Client: A tryptophan on a helix marks this site on human lysosomal thioesterase PPT2, and the binder is an antibody Fv.

The target is: SYKPVIVVHGLFDSSYSFRHLLEYINETHPGTVVTVLDLFDGRESLRPLWEQVQGFREAVVPIMAKAPQGVHLICYSQGGLVCRALLSVMDDHNVDSFISLSSPQMGQYGDTDYLKWLFPTSMRSNLYRICYSPWGQEFSICNYWHDPHHDDLYLNASSFLALINGERDHPNATVWRKNFLRVGHLVLIGGPDDGVITPWQSSFFGFYDANETVLEMEEQLVYLRDSFGLKTLLARGAIVRCPMAGISHTAWHSNRTLYETCIEPWLS

The starting binder is: VH: QVQLVQSGAEVKKPGSSVKVSCKASGGTFSNYAISWVRQAPGQGLEYLGYIIPEYGTANYNEKFKGRVTITADKSTSTAYMELSSLRSEDTAVYYCARGSKWFDSTPYYMDVWGQGTMVTVSS VL: DVVMTQSPLSLPVTLGQPASISCRSSQSLVHSDGNTYLYWFQQRPGQSPRRLIYKVSNRDSGVPDRFSGSGSGTDFTLKISRVEAEDVGVYYCMQGTYWPYTFGQGTKLEIK

Here is the predicted structure of the unmutated complex.
């Protein structure tokens, strides 16, 4: 039988968005128990990410307990950051495949319709003034805002991303790294036509330098220092990269070719 | 100095399939996107899809989904485009083109083109 | 799909005179990263297309400086300051911001 699958949704999202993904899993892995977590839906997805991590942790504990052989995580967009934090804070997780669907793993620096709706007069060049304030950090989208032109403010003000990346010292860094390294596979999915995740290479732990040149995962300080285990995972052969063009941000969980190429092989 | 050399012209009947090859020489292949574009006689350009050979990931213009398959063989530095259920309106010159590396900001925008392969569909 | 509309579709020009080709998109081509993925290609008679301009205004290597691109949002222009005999062919704009990538209909440049 197949391991259970837990699905974690993204910003302004809900469990219904995954009905096509559920259909694909049922077709290729019949009998798989799939749970799409119905927490922090819609506007509730704007709550601070540490609140969301706590809530999702409480929801996944009983599912993992019933599956001692392990589970898989499929985590979409903002949900991929929630899942990565879960894997760091849970010393008893039993996740085999962590499948990250177009998640802003190294942060977000893009002018999107989501940001215009939330902060209608702001542009990416000045959003740091809002996001790197205590008030701004109360919104999930600001918890992973990463302005490459204000890195000192990011490192000081980020209440979430700089901590889970090990970019700012904290007493739990060694334990979080140990916990994250318990994962069997890290499957990174994204592509240039996403249109929301900016740079799209953030889904592969790439990000801008100060000149807005994208540096790959292996060029990032967090990789080189192995601050949360990326270098160790790559050396272990546990990182799978699956880039696919031609998929918009809202289509990652409803594209059959993407599922068959990038997701299906990892749902043992 | 990379060059893309395509297979020769083909004449096909309606309902059959055609497979066009695109071989890269003089440069690296696997970590670049390879695009396929067609041009019907006297008409403009139409994008079919692409592949990144390093990862085997391909995607297609929805207009052709179900009929087009794009593959690559890294060991021979060759990409393939197969179009099935051919119709007379599929008569066109089919081009392959190489983009930039997959992680660049513009990995799929065709800076090097093959010579083209004429596919004629007639009964 | 994003519709790319070129004008004129046919452009007879006297040698040495300027030429201007317009391209309009059905929606803004400004990406969330601030770039505009608008491209120009030249196809000489009997040849494969050649990329001339990338990201609105950047000339590719080997493209003469008499070619220039401009525009923003939905409206873009390719200009040739002085048309030479070798410039005969069909010019296409292409957008790369939204999948599937789409081309304009082409503008056939001819010498009068």
């Amino acid at each position: 039988s197949y391991k259970p699958v837990i699905v974690v949704h993204g910003l302004f999202d809900s469990s219904y968005s995954f009905r096509h993904l559920l259909e694909y899993i049922n077709e290729t892995h019949p009998g798989t128990v799939v749970t799409v977590l119905d927490l922090f839906d819609g506007r509730e997805s704007l709550r601070p990410l540490w609140e969301q991590v706590q809530g999702f942790r409480e929801a996944v504990v009983p599912i993992m307990a019933k599956a001692p052989q392990g589970v898989h995580l499929i985590c979409y967009s903002q949900g991929g950051l929630v899942c990565r934090a879960l894997l760091s804070v849970m010393d008893d997780h039993n996740v085999d495949s962590f499948i990250s669907l177009s998640s802003p793993q190294m942060g977000q620096y893009g002018d999107t319709d989501y940001l215009k709706w939330l902060f209608p007069t702001s542009m990416r060049s000045n959003l740091y003034r809002i996001c790197y304030s205590p008030w701004g950090q109360e919104f999930s989208i600001c918890n992973y805002w990463h302005d490459p032109h204000h890195d000192d403010l990011y490192l000081n003000a980020s209440s979430f991303l700089a901590l889970i990346n090990g970019e700012r010292d904290h007493p739990n860094a060694t334990v979080w790294r140990k916990n994250f390294l318990r994962v069997g596979h890290l499957v990174l999915i994204g592509g240039p036509d996403d249109g929301v995740i900016t740079p799209w290479q953030s889904s592969f732990f790439g990000f801008y330098d100060a000149n807005e040149t994208v540096l790959e995962m292996e060029e990032q300080l967090v990789y080189l220092r192995d601050s949360f285990g990326l270098k160790t995972l790559l050396a272990r052969g546990a990182i799978v990269r699956c880039p696919m063009a031609g998929i918009s941000h809202t289509a990652w969980h409803s594209n059959r070719t993407l599922y068959e190429t990038c997701i299906e092989p990892w749902l043992s | 100095q990379v060059q893309l050399v395509q297979s020769g012209a083909e004449v096909k009947k309606p309902g059959s399939s055609v497979k066009v090859s695109c071989k890269a020489s003089g440069g690296t292949f696997s970590n670049y996107a390879i695009s396929w574009v067609r041009q019907a006689p006297g008409q403009g350009l139409e994008y079919l899809g692409y592949i990144i050979p390093e990862y085997g990931t391909a995607n297609y213009n929805e207009k052709f989904k179900g009929r087009v398959t794009i593959t690559a063989d890294k060991s021979t530095s060759t990409a393939y485009m197969e179009l099935s259920s051919l119709r007379s309106e599929d008569t066109a010159v089919y081009y392959c083109a190489r983009g930039s590396k997959w992680f660049d900001s513009t990995p799929y925008y065709m800076d090097v083109w093959g010579q083209g392969t004429m596919v004629t569909v007639s009964s | 799909d994003v519709v790319m509309t070129q004008s004129p579709l046919s452009l007879p020009v006297t040698l040495g005179q300027p030429a201007s080709i317009s391209c309009r998109s059905s929606q803004s081509l400004v990406h969330s990263d601030g770039n505009t993925y608008l491209y120009w290609f030249q196809q000489r008679p009997g040849q494969s297309p050649r990329r001339l301009i990338y990201k609105v205004s950047n000339r590719d290597s080997g493209v003469p400086d008499r070619f220039s691109g401009s525009g923003s949002g939905t409206d873009f222009t390719l200009k040739i300051s002085r048309v030479e005999a070798e410039d005969v062919g069909v010019y296409y704009c292409m957008q790369g911001t939204y999948w599937p990538y789409t081309f304009g209909q082409g503008t056939k440049l001819e010498i009068k």

How do they meet?

Consultant: All structures and outcomes here are computed, not measured, and real binding may differ. HC and LC mark the binder's heavy and light chains, each numbered sequentially; unprefixed residues are the target's.

That tryptophan, Trp200, joins Phe204 and Pro243 against HC Trp102. HC CDR2 follows Arg241 to Gly246, while LC loops reach Asp111, Arg124, Asp193 and Thr198.

Client: Could you tell me how binding shifts, if at all, with HC Ser100Arg/HC Lys101Ser/LC Tyr101Pro?

Consultant: It is predicted to shift far downward. LC Tyr101 hydrogen-bonds to Asp193 in the starting design, while neither HC residue has a steady contact. The mutant cannot be placed reliably, so the cause is unclear, and the start remains our baseline.

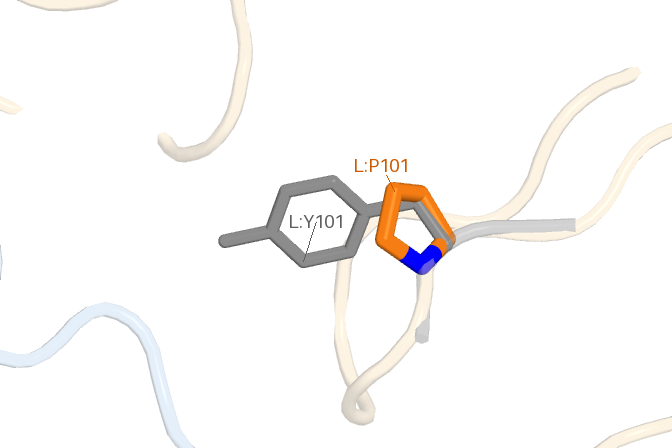
LC Tyr101Pro, with the old binder overlaid on the new pose: old side chain gray, new orange, and target residues blue, though none is near enough to appear here. The close-ups each come from a single predicted structure, whose polar contacts are dashed; the text follows the consensus of the predictions, so the two can differ.

Client: How would you describe the impact of HC Asn59His/LC Tyr101Pro?

Consultant: Positive, by prediction, and this becomes the baseline. The histidine keeps asparagine's hydrogen bond to the Ala245 backbone and trades the one to Gly246 for packing against Met244 and Gly246. The proline gives up Asp193, but LC His31 now bonds to it. Neither substitution can be credited alone.

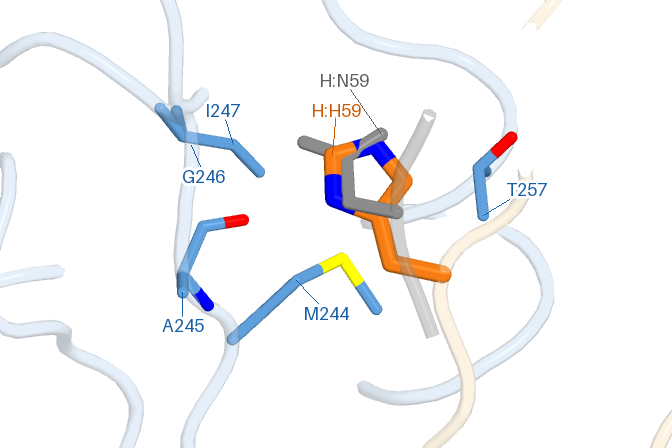
HC Asn59His beside target Met244, Ala245 and Gly246.

Client: If HC Thr57Ser/His59Glu/Phe103Thr/Asp104Tyr went in, would the complex be more or less stable?

Consultant: Much less stable, as modelled. In the baseline, HC Thr57 and HC His59 bond to the target backbone, HC Phe103 lies against Gln201 and Val214 to Glu216, and HC Asp104 grazes Gln201. Disturbing both patches may be too much, but there is no trustworthy pose to confirm that.

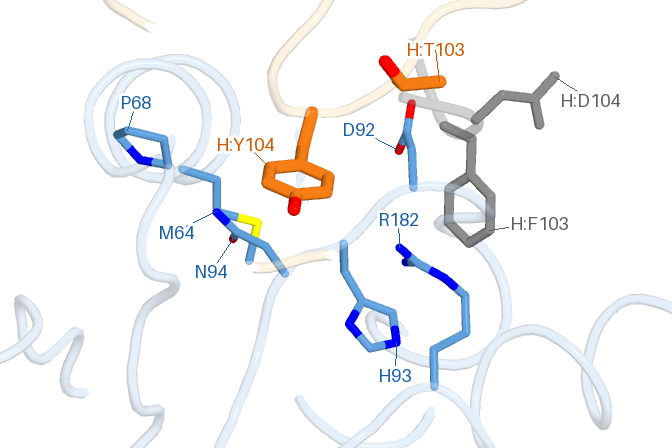
HC Phe103Thr/Asp104Tyr, with the old binder overlaid on the new pose, near target Met64, Pro68, His93 and Arg182.

Client: Characterise the effect of HC His59Tyr alone.

Consultant: Strongly unfavourable: predicted binding suffers. Histidine fits against Met244 and Gly246 while bonding to Ala245, whereas tyrosine leaves the docking uncertain. Its longer side chain probably cannot fit so close to the backbone and keep that bond.

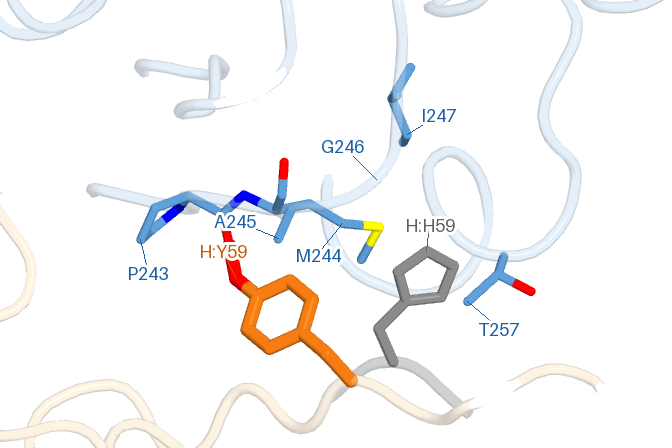
HC His59Tyr beside target Pro243 to Ile247.

Client: How does binding shift with HC His59Asn/LC Pro101Leu?

Consultant: Sharply downward, in the prediction. Asparagine keeps the Ala245 bond but loses histidine's packing. Neither proline nor leucine at LC 101 steadily touches the target, yet LC His31 loses its bond to Asp193. Either loss could contribute.

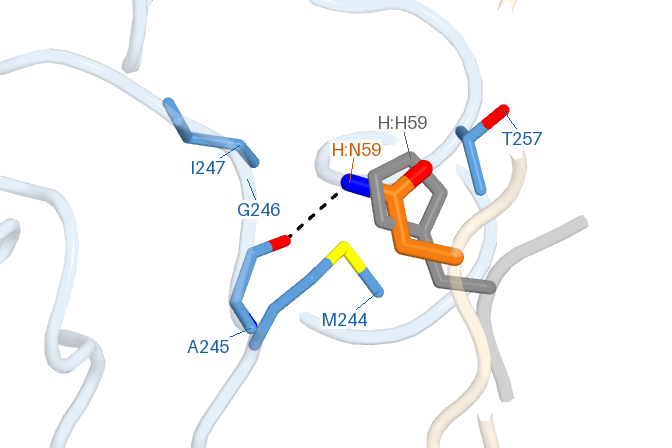
HC His59Asn with target Met244, Ala245 and Gly246.

Client: What impact would you expect from HC His59Asn/Tyr108Phe?

Consultant: A very negative one is predicted. Besides replacing the histidine ring, it removes the hydroxyl from HC Tyr108, which only brushes Asp193, Ala245 and Gly246. No dependable arrangement emerges, so contacts cannot apportion the blame.

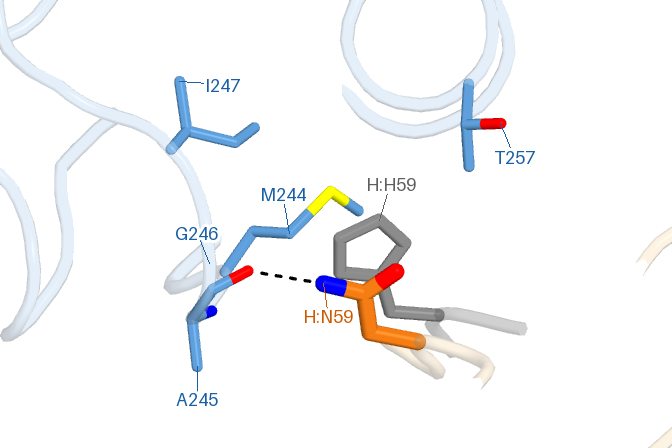
HC His59Asn near target Met244 to Ile247 and Thr257.

Client: Would HC Ala33Tyr/HC Tyr50Arg/HC His59Asn/LC His31Arg make the complex more or less stable?

Consultant: More stable, as computed, making this the new baseline. The pose shifts, and both arginines form salt bridges with Asp193. LC Arg31 also bonds to the Pro192 backbone, while HC Arg50 keeps tyrosine's packing on Ala245 without its hydrogen bond. HC Asn59 bonds to the backbone of Ala245 and Gly246, and HC Tyr33 lightly meets Pro192, Trp200 and Ala245, where alanine had no steady contact.

Positive charge around the aspartate plausibly helps, though nothing isolates it. Asparagine at HC 59 is evidently acceptable in this company.

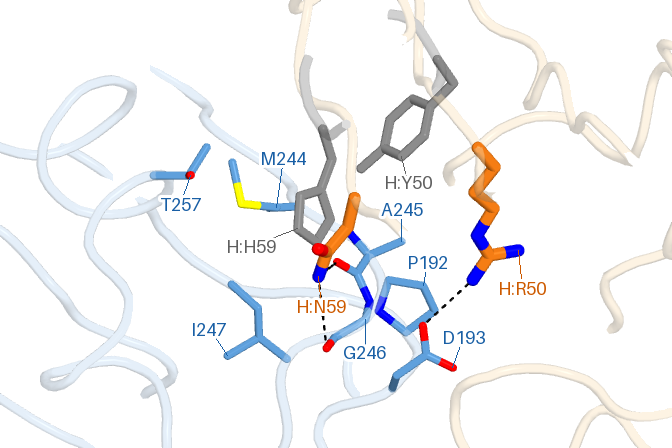
HC Tyr50Arg/His59Asn with target Pro192, Asp193, Ala245 and Gly246.

Client: How would you characterise HC Gly56Ser?

Consultant: Neutral: predicted binding is essentially unaltered. Neither residue holds a contact with the target, and the small packing gains elsewhere bring no clear benefit. The baseline keeps glycine.

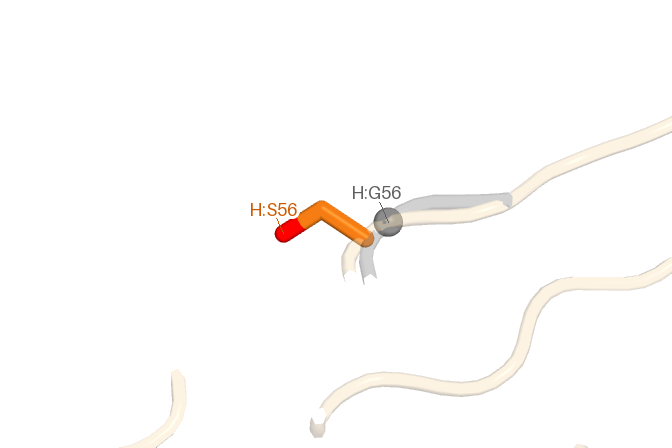
HC Gly56Ser, with no target residue close enough to show.

Client: Does binding shift with HC Gly56Ser/Lys101Arg?

Consultant: No appreciable shift is predicted, so the baseline stands. The serine again makes no contact, and the arginine just reaches Glu216, which lysine does not engage. HC Arg50 loses its salt bridge to Asp193, hinting that this bridge is dispensable.

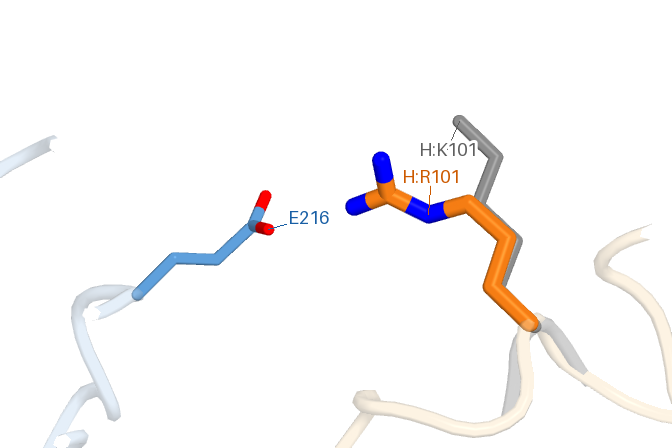
HC Lys101Arg beside target Glu216.

Client: Describe the impact of HC Asn31Thr/LC Val30Leu/LC Ser32Tyr.

Consultant: Very negative, going by the prediction. The first two positions have no lasting target contact before or after. LC Ser32 bonds to Thr198 and, backbone to backbone, to Asp111; tyrosine instead reaches Gly195 and the Pro192 backbone. LC Asp33 also lets go of Arg124, LC Trp99 of Asp193, and HC Arg50 of Ala245, suggesting a disturbance that spreads across the interface.

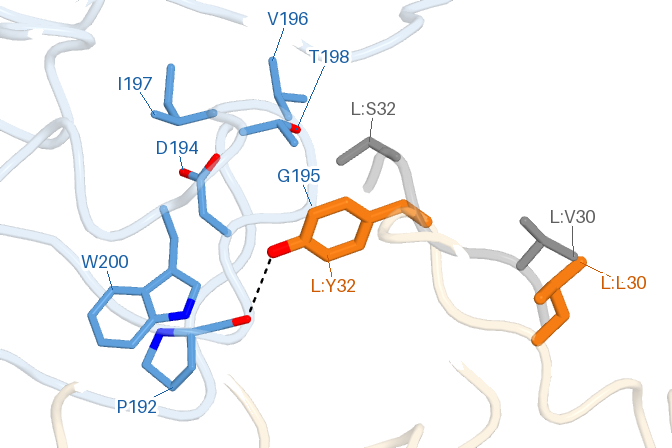
LC Val30Leu/Ser32Tyr near target Pro192, Gly195 and Thr198.

Client: With HC Arg50Ile/HC Asn61Ala/LC Asp33Thr, is the complex more or less stable?

Consultant: More stable, the model suggests, and all three enter the baseline. Isoleucine gives up the Asp193 salt bridge but still rests on Ala245, a suitable nonpolar partner. HC 61 is a framework position without target contacts. LC Thr33 exchanges a backbone hydrogen bond to Arg124 for glancing contacts with Arg124, Thr198 and Tyr208.

Elsewhere, HC Ser105 gains a bond to Trp200, HC Asn59 meets Met244, and HC Pro107 meets Pro192, while LC Ser32 loses its Asp111 bond and some packing. A closer HC fit may outweigh those losses, but no single substitution can claim it.

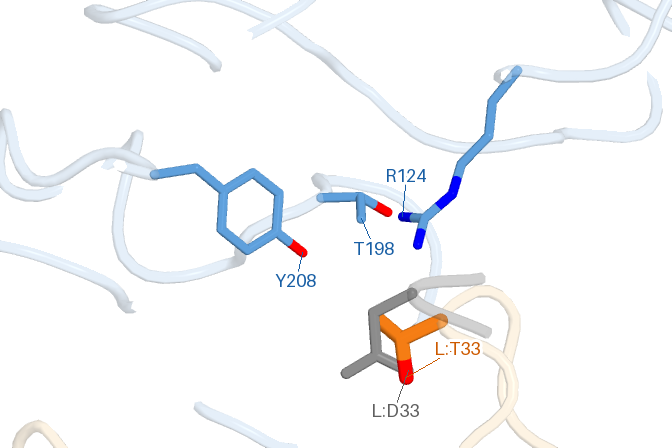
LC Asp33Thr with target Arg124, Thr198 and Tyr208.

Client: Characterise what LC Trp99Thr does to binding.

Consultant: Unfavourable: binding is expected to suffer. Tryptophan lies against Gly246, and threonine touches both Gly246 and Asp193, so the contacts alone don't explain the drop. A broad ring may cover the glycine backbone better than a short side chain does.

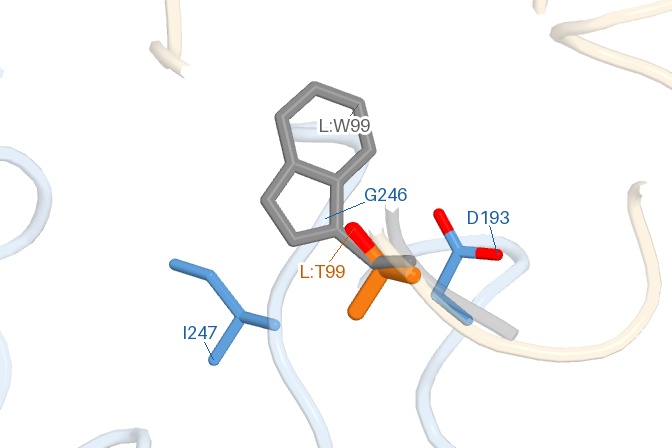
LC Trp99Thr beside target Asp193, Gly246 and Ile247.

Client: Which way, if any, does binding shift with HC Asn31Thr/LC Ser32Tyr?

Consultant: It hardly moves in the prediction, and the baseline is unchanged. HC 31 stays out of contact. Tyrosine replaces serine's Thr198 bond with one to the Ile197 backbone, and settles against Gly195, Val196 and Thr198, apparently an even trade. The earlier mutant carrying this pair may have suffered from LC Val30Leu or from its different baseline.

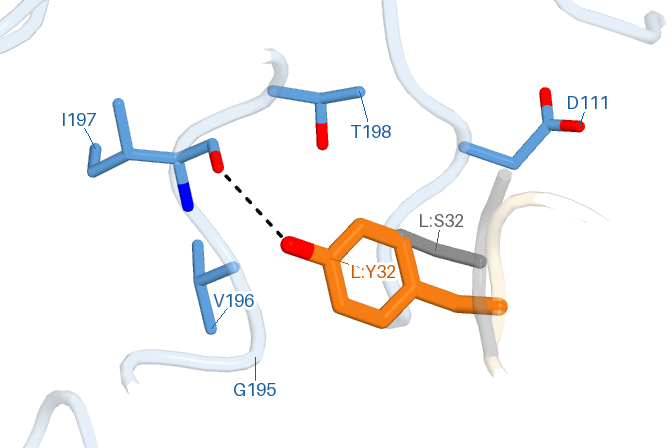
LC Ser32Tyr with target Gly195 to Thr198.

Client: What is the impact of HC Tyr33Leu/Trp102Leu?

Consultant: Strongly negative, as modelled. HC 33 makes only faint contacts either way. Leucine at HC 102 keeps Trp200 and Pro243 and adds Pro192, but loses Phe204 and Arg241. HC Phe103 moves its packing from Gln201, Val214 and Leu215 to Trp200 and Phe204, as if filling the vacancy. Losing the tryptophan is the likelier cause, though it is not tested alone.

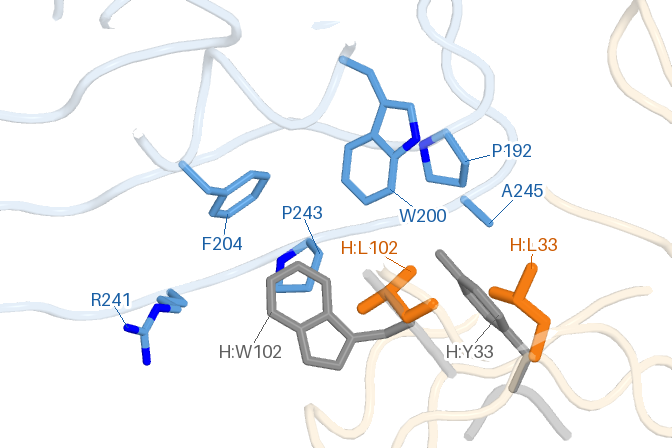
HC Tyr33Leu/Trp102Leu among target Trp200, Phe204, Arg241 and Pro243.

Client: Which design comes out best overall?

Consultant: The one carrying HC Ala33Tyr/Tyr50Ile/Asn61Ala and LC His31Arg/Asp33Thr/Tyr101Pro. It is predicted to bind far better than the start, with a confidently modelled interface.

Its sequence is: VH: QVQLVQSGAEVKKPGSSVKVSCKASGGTFSNYYISWVRQAPGQGLEYLGIIIPEYGTANYAEKFKGRVTITADKSTSTAYMELSSLRSEDTAVYYCARGSKWFDSTPYYMDVWGQGTMVTVSS VL: DVVMTQSPLSLPVTLGQPASISCRSSQSLVRSTGNTYLYWFQQRPGQSPRRLIYKVSNRDSGVPDRFSGSGSGTDFTLKISRVEAEDVGVYYCMQGTYWPPTFGQGTKLEIK

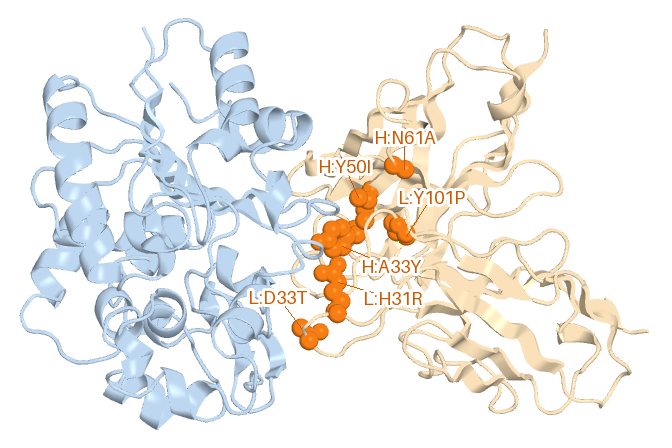
The whole final complex, with the target pale blue, the binder pale orange and side chains that differ from the start as orange spheres.

Client: What does this target want from a binder?

Consultant: The predictions favour large aromatics in HC CDR3: HC Trp102 across Trp200, Phe204 and Pro243, and HC Phe103 against Gln201 and Val214 to Glu216. Along Pro243 to Gly246, they favour compact partners for backbone hydrogen bonds, namely HC Thr57 and, depending on context, asparagine or histidine at HC 59. Beside these, HC Ile50 covers Ala245 and LC Trp99 covers Gly246. Asp193 takes a salt bridge from LC Arg31 and a hydrogen bond from HC Tyr108, and seems not to need a second arginine.

They tolerate serine at HC 56 and, in the final design, tyrosine at LC 32. They argue against tyrosine at HC 59, threonine at LC 99, and combinations that shrink HC Trp102 or HC Phe103.